Student: The target is a death-on-curing family toxin of a type II toxin-antitoxin system from Negativicutes: MNYITLAMALEKHEYIIQVSGGLHGIVPDNQQHLESLLLFVQDDVYYPSFIEKLAFLTYMITKDHIFIDGNKRTAIAIGAYFMAINDYDDLIPRYMAEMENYVVWAMENRINRDDLIEKIGFIILDVEETEEFTLRIINKISDN

The starting binder is a nanobody of 112 residues: EVQLVESGGGLVQAGGSLRLSCVASGIDFSGNVMAWYRQPPGNERDWVATIRGGSTRYADSVKGRFTVSRDNAKNTLYLQMNSLEPEDTATYYCWDYDYFIWGQGTLVTVSS

Here is the predicted structure of the unmutated complex.
């Protein structure tokens, strides 16, 4: 399995900001945190599958305010690049399309990491969501 | 300003060949992971081919018929399409995984 390096992650953020706009840079002290996330995801004891590794990267980069700007876009870009370097090219369009809302909901604390793991499971296995999952997410994103 | 512009699409008879080009401007894509995707009419966008460094990968449906290559000096990605079939009819897009951008697409129509 090929992994995202700190250099790759920083470069992807810079390219995202260059193309789509926003403020450059990483929040002070968060470079060490990002480096730790990128090392920790490689541990097969805690993250035994590609699904769990992809979900961890997508969720944590979104949630942890790593960059000054563009955390959601950068999380998806890094996730798509992780898929590309591990031969999941055919599933990248589905990942990009379906993560747009999920990273927003994660940022807003409407869904948790286990929800994202399950969603990414449907994407990577290329199957439809179960009705139970769909109803659970609808309930979580609804205003009460 | 960063752009990818595809060209070389058109109408071709089954069994024919086309070469698509994707010219990048505002970026230097040498070393980038680049890909071709296609969207058949009324369908979702499908992966066609990826080039990463010296390595290439192809969808099973195009293996042996299509070849992806690049010319870094011209900042151009190519897709050589041989033995075209009506099922290859689609709008073809180039994609830069490093800059996370699409081109505008070029239409390929393969008549039977």
């Amino acid at each position: 399995m090929n992994y995202i390096t700190l250099a790759m992650a920083l470069e992807k953020h810079e390219y995202i900001i260059q193309v789509s706009g926003g403020l450059h840079g990483i929040v002070p002290d968060n470079q060490q945190h990002l480096e730790s996330l990128l090392l920790f995801v490689q541990d097969d004891v805690y993250y035994p599958s590609f699904i769990e590794k992809l979900a961890f990267l997508t969720y944590m980069i979104t949630k942890d305010h790593i960059f000054i700007d563009g955390n959601k876009r950068t999380a998806i870009a890094i996730g798509a690049y992780f898929m590309a370097i591990n031969d999941y090219d055919d599933l990248i369009p589905r990942y990009m399309a379906e993560m747009e809302n999920y990273v927003v909901w994660a940022m807003e604390n409407r869904i948790n990491r286990d929800d994202l793991i399950e969603k990414i499971g449907f994407i990577i296995l290329d199957v439809e969501e179960t009705e139970e999952f769909t109803l659970r997410i609808i309930n979580k994103i609804s205003d009460n | 300003e960063v752009q990818l512009v595809e060209s070389g699409g058109g109408l071709v008879q089954a069994g024919g060949s086309l070469r698509l080009s994707c010219v990048a401007s505002g970026i230097d894509f040498s070393g980038n992971v680049m890909a071709w995707y296609r969207q058949p009419p009324g369908n979702e966008r499908d992966w066609v081919a990826t080039i990463r460094g010296g390595s290439t990968r192809y969808a099973d449906s195009v293996k042996g018929r299509f070849t992806v290559s690049r010319d870094n000096a011209k900042n151009t990605l190519y897709l050589q399409m041989n033995s075209l079939e009506p099922e290859d009819t689609a709008t073809y897009y180039c994609w830069d995984y490093d800059y996370f951008i699409w081109g505008q697409g070029t239409l390929v129509t393969v008549s039977s």

Where do they meet?

Tutor: On a mostly helical surface. The binder's CDR3 covers target K12, Y15, I16 and V19 and reaches Y81, A84, I92 and M96, while CDR2 and nearby framework residues face the target's acidic D87, D89 and D90. Numbering runs sequentially along each chain, with no antibody scheme. All structures and binding effects here are computed, not measured.

Student: Is binding lower or higher after changing the binder's R to L at position 52 and D to Q at position 98?

Tutor: Predicted binding is far lower. Binder R52, in CDR2, hydrogen bonds to the backbone of target I85. Binder D98, in CDR3, forms a salt bridge with target K12, although it also lies near the like-charged E11. The mutant removes both charges and cannot be placed reliably, so its contacts cannot tell us which edit matters. The start remains the baseline.

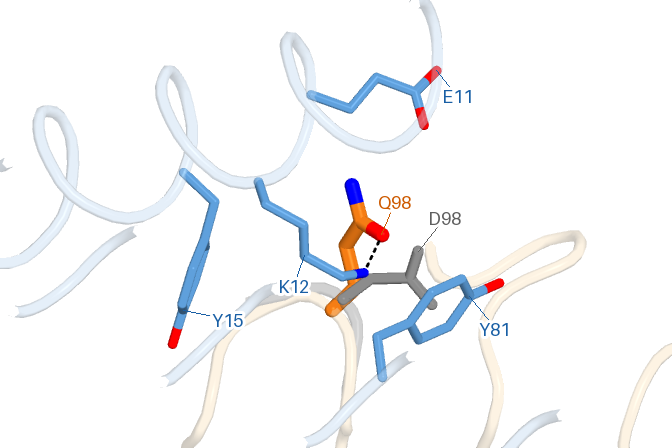
D to Q at position 98, with the old side chain gray, the new one orange, and target E11, K12, Y15 and Y81 blue. Only one of the repeated predictions is pictured each time, with dashes for its possible hydrogen bonds; the description keeps to bonds found in a majority of the models.

Student: Does Y to V at position 97 weaken the interaction?

Tutor: No, it is predicted to tighten. The CDR3 tyrosine rests against target Y81, A84 and I92. Valine keeps only Y81, while binder W95 picks up target I92 and some contacts with target V19 and I76 disappear. The contacts alone don't explain the gain, though a bulky ring may fit awkwardly here. This mutant becomes the baseline.

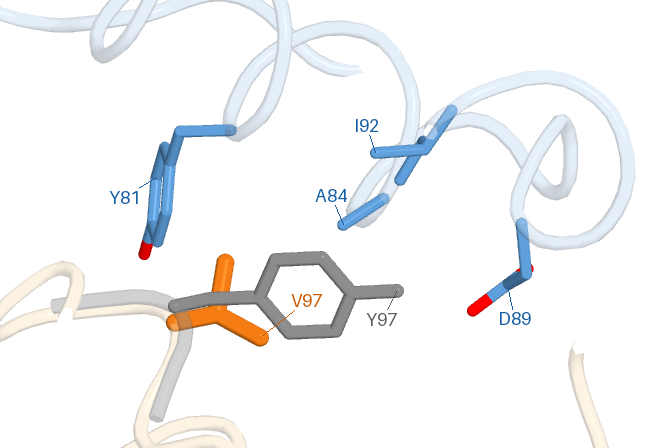
Y to V at position 97, beside target Y81, A84, D89 and I92.

Student: Do R to I at position 52 and Y to D at position 99 give better affinity than the baseline has?

Tutor: No, far poorer predicted affinity, so the baseline stays. Isoleucine cannot make the arginine's hydrogen bond to target I85, and aspartate puts a charge where a CDR3 ring lies against target Y15. Either could hurt, but the mutant has no trustworthy pose to inspect.

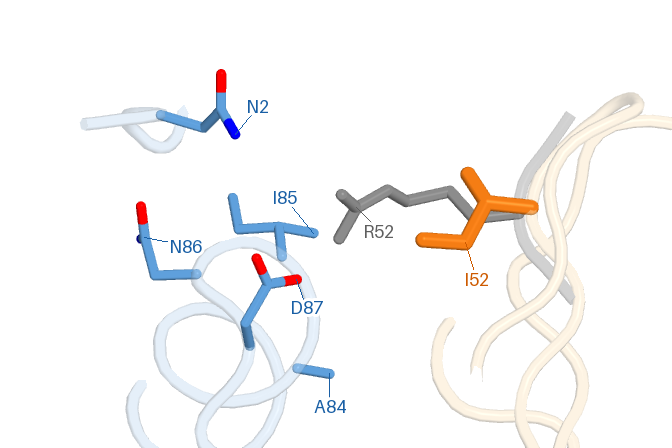
R to I at position 52, laid onto the earlier pose, near target A84, I85, N86 and D87.

Student: Tell me whether V to L at position 33 and R to K at position 57 affect binding.

Tutor: They seem to: predicted binding improves. In CDR1, the longer leucine keeps valine's contact with target Y81 and adds A84. In CDR2, lysine preserves the salt bridges to target D87 and D89, while its hydrogen bond moves from the backbone of D87 to that of A84. Binder V2 and Y99 regain target V19, and binder R52 leaves target I85, now hydrogen bonding to Y81. Neither edit can be credited alone, and both enter the baseline.

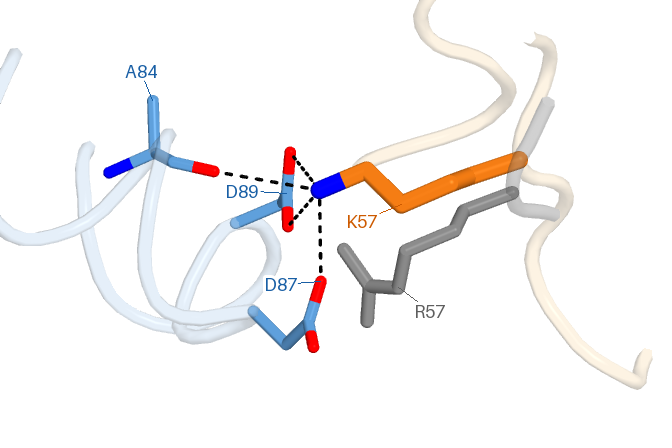
R to K at position 57, with target A84, D87 and D89.

Student: Is binding lower or higher with R to S at position 52 and Y to I at position 99?

Tutor: Far lower, by prediction. Serine loses the hydrogen bond to target Y81 and only grazes it. Isoleucine hardly reaches target Y15, whereas tyrosine covers both Y15 and V19. Both replacements seem too short, and new contacts from binder I27 and N32 to target Y15 apparently don't compensate. Neither edit is kept.

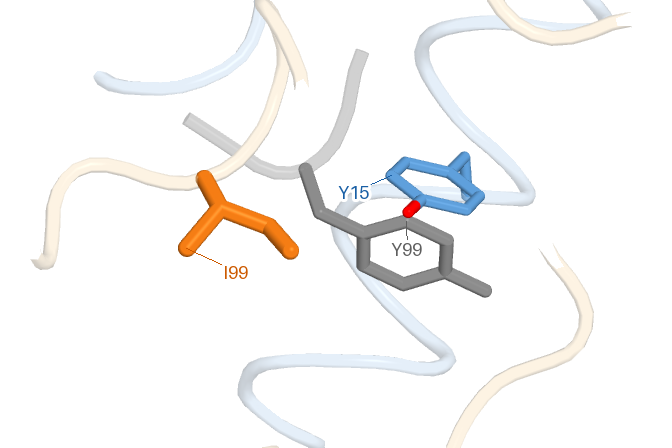
Y to I at position 99 near target Y15, with the old binder laid onto the new pose.

Student: Do Y to V at position 99 and I to W at position 101 weaken the interaction?

Tutor: Yes, the modelled interaction weakens. Both original CDR3 residues lean on target V19. In the mutant the binder shifts: valine leaves target Y15 and V19 for a faint touch on M96, and tryptophan, despite its size, only brushes V19. Being hydrophobic seems insufficient without a matching shape. The baseline holds.

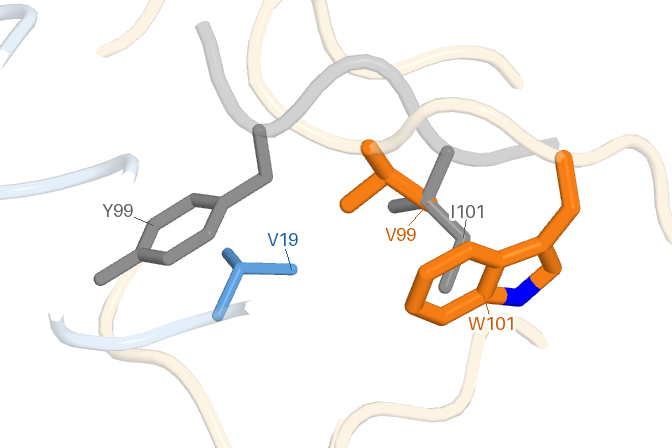
Y to V at position 99 and I to W at position 101 near target V19, with the old binder laid onto the new pose.

Student: Does affinity beat the baseline's with R to M at position 52 and F to I at position 100?

Tutor: No, computed affinity is far poorer. Methionine touches target Y81 and I85 but loses the hydrogen bond. Binder F100, in CDR3, nestles among target I16, I76, A77 and M96, whereas isoleucine keeps only M96, and the pose moves. The ring probably fills a space that isoleucine cannot, though the edits aren't separated. Both are dropped.

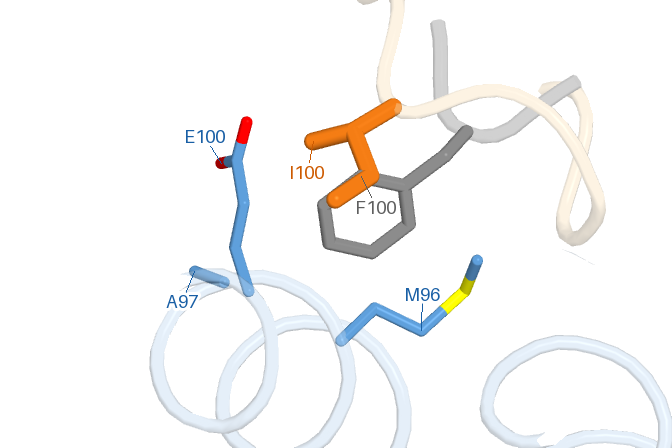
F to I at position 100 near target M96, A97 and E100, with the old binder laid onto the new pose.

Student: Do V to L at position 97 and Y to F at position 99 affect binding?

Tutor: They seem to: modelled binding improves. Valine rests on target Y81, while leucine lightly touches K12, A80, Y81, A84 and I92. Phenylalanine holds target Y15 and V19 as tyrosine does, suggesting the hydroxyl is dispensable. Binder D98 gains target Y81, and binder F100 now touches target R73 and hydrogen bonds to it through its own backbone. The whole loop may settle better. This pair joins the baseline.

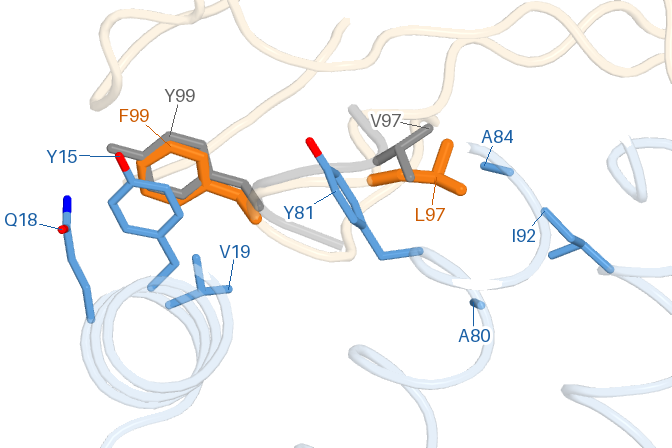
V to L at position 97 and Y to F at position 99, with target Y15, V19, A80, Y81, A84 and I92.

Student: Is binding lower or higher after D to W at position 98?

Tutor: It is predicted to be far lower. Tryptophan lies against target M8, E11 and Y81, and its backbone hydrogen bonds to K12, but the salt bridge is gone. So are the hydrogen bonds from binder R52 and F100 to target Y81 and R73. Pairing with target K12 seems worth more than escaping repulsion from E11. The baseline keeps aspartate.

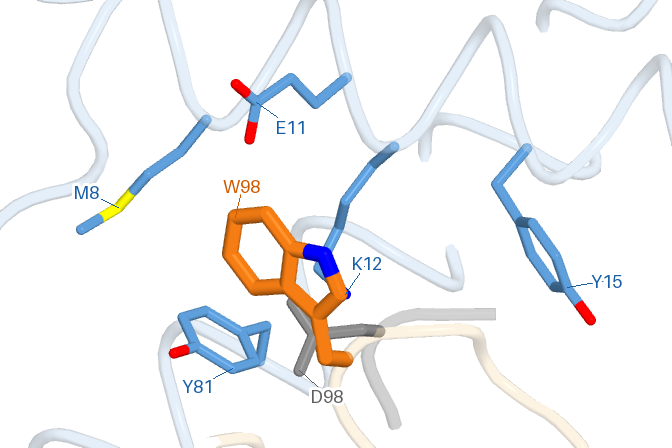
D to W at position 98, among target M8, E11, K12, Y15 and Y81.

Student: Does F to L at position 99 weaken the interaction?

Tutor: Yes, it weakens in the prediction. Leucine retains target Y15 but loses V19, although binder I27 also comes to touch Y15. This single edit suggests that a broad ring helps by spanning both target residues. Phenylalanine stays.

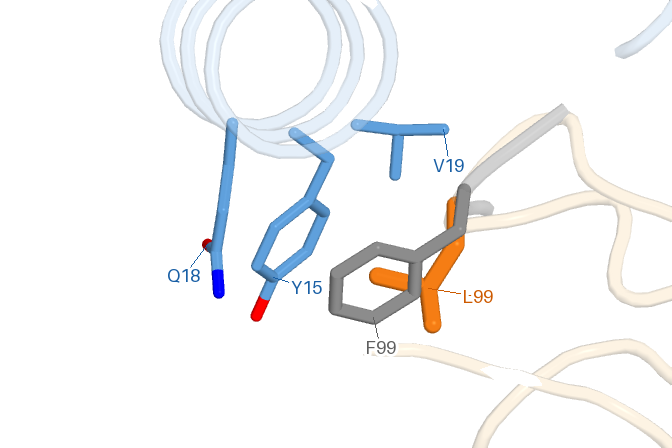
F to L at position 99, with target Y15, Q18 and V19.

Student: Do T to F at position 50 and I to F at position 101 give better affinity than the baseline has?

Tutor: No, expected affinity is far poorer. Binder T50, in CDR2, hydrogen bonds to target D89, which a phenylalanine side chain cannot do, and binder I101 sits against target V19. The rings may crowd these spots, but without a dependable pose that is conjecture. The baseline is unchanged.

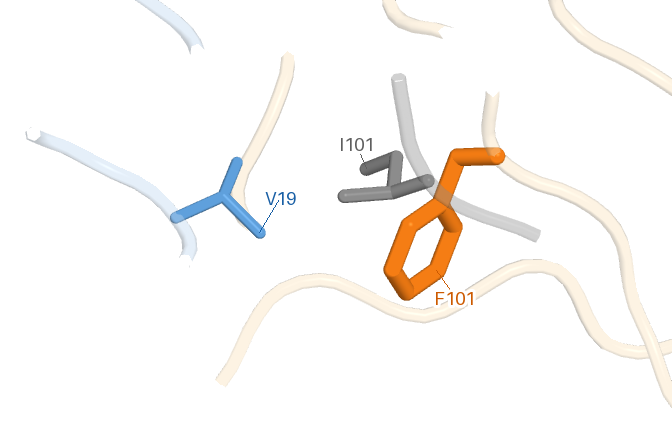
I to F at position 101, beside target V19.

Student: Tell me whether L to F at position 97 and F to Y at position 99 affect binding.

Tutor: They seem to: computed binding weakens. Tyrosine keeps target Y15 and V19, and phenylalanine presses on target Y81, A84 and I92, which leucine only skims. Yet binder L33 loses target A84, binder D98 loses target Y81, and the hydrogen bond to target R73 goes. A ring at 97 may displace its neighbours. Neither edit carries forward.

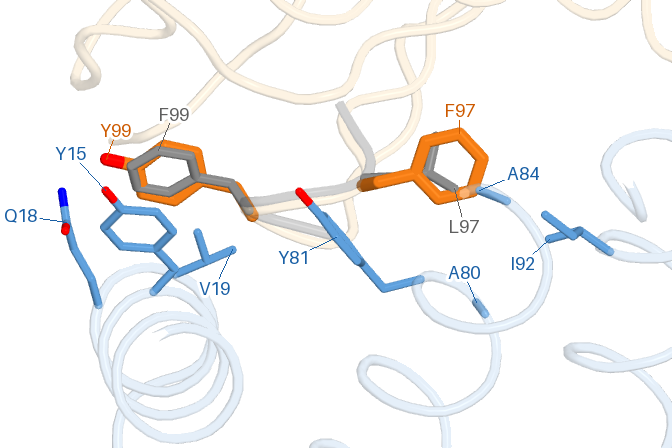
L to F at position 97 and F to Y at position 99, with target Y15, V19, Y81, A84 and I92.

Student: Is binding lower or higher after K to N at position 57 and D to W at position 98?

Tutor: Far lower, as modelled. These neutral replacements cannot form the baseline's salt bridges to target D87, D89 and K12, and no reliable pose emerges. Since the tryptophan is very costly alone, we cannot judge the asparagine. The baseline stands.

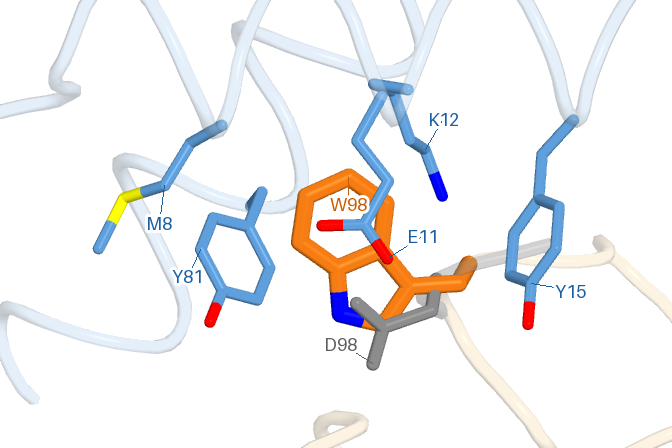
D to W at position 98, with target M8, E11, K12, Y15 and Y81.

Student: Do L to W at position 33 and D to G at position 98 weaken the interaction?

Tutor: Yes, it is expected to weaken. Tryptophan keeps target Y81 and A84 and adds I92, but glycine gives up the salt bridge to target K12 and may loosen the loop. The binder shifts, its F99 losing target Y15 and its F100 losing the hydrogen bond to target R73. Both edits are left behind.

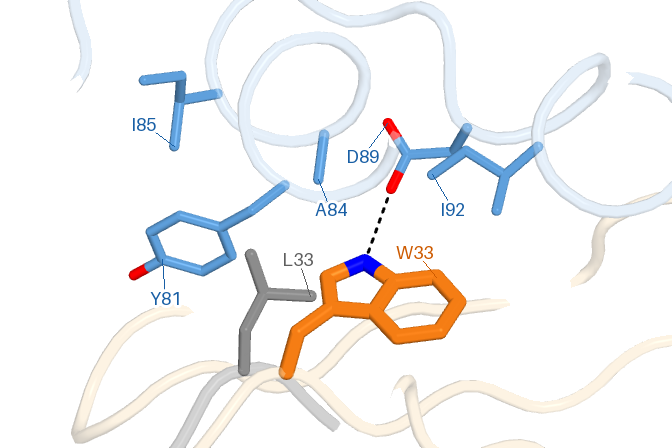
L to W at position 33, near target Y81, A84, I85, D89 and I92.

Student: Do L to Y at position 97 and F to A at position 100 improve on the baseline's affinity?

Tutor: No, predicted affinity is far poorer, and the baseline remains. Alanine scarcely reaches target I16 and A77, whereas phenylalanine engages those along with R73, I76 and M96, so a cavity probably opens. Tyrosine at 97 presses on target Y81, A84 and I92, and again binder L33 loses target A84 and binder D98 loses target Y81. Both edits may contribute.

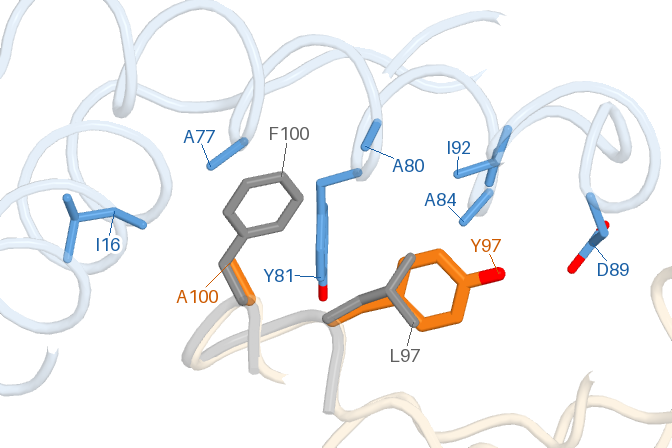
L to Y at position 97 and F to A at position 100, with target I16, A77, Y81, A84 and I92.

Student: Which design is best overall?

Tutor: The one with V to L at position 33, R to K at position 57, Y to L at position 97 and Y to F at position 99. It is predicted to bind far better than the start, with a confidently modelled interface: EVQLVESGGGLVQAGGSLRLSCVASGIDFSGNLMAWYRQPPGNERDWVATIRGGSTKYADSVKGRFTVSRDNAKNTLYLQMNSLEPEDTATYYCWDLDFFIWGQGTLVTVSS

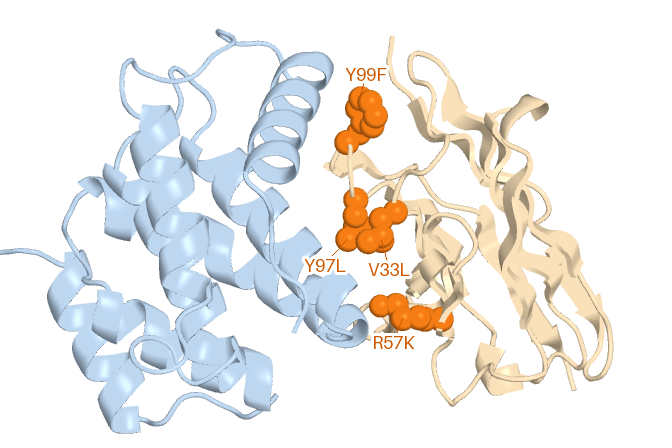
The final complex, with the target pale blue, the binder pale orange, and side chains that differ from the start as orange spheres.

Student: What does this target want from a binder?

Tutor: In CDR3, the predictions favor a modest aliphatic side chain at 97, aspartate at 98 to pair with target K12, and an aromatic ring at 99 across target Y15 and V19. Single edits support each of these.

On the less direct evidence of paired edits, they favor phenylalanine at 100 among target I16, I76, A77 and M96, isoleucine at 101 against target V19, and leucine at 33 on target Y81 and A84. In CDR2 they favor polar partners: threonine at 50 for target D89, arginine at 52 for target Y81, and lysine at 57 for target D87 and D89.

They argue against a ring at 97, removing the charge at 52 or 98, and trading the rings at 99 or 100 for smaller side chains.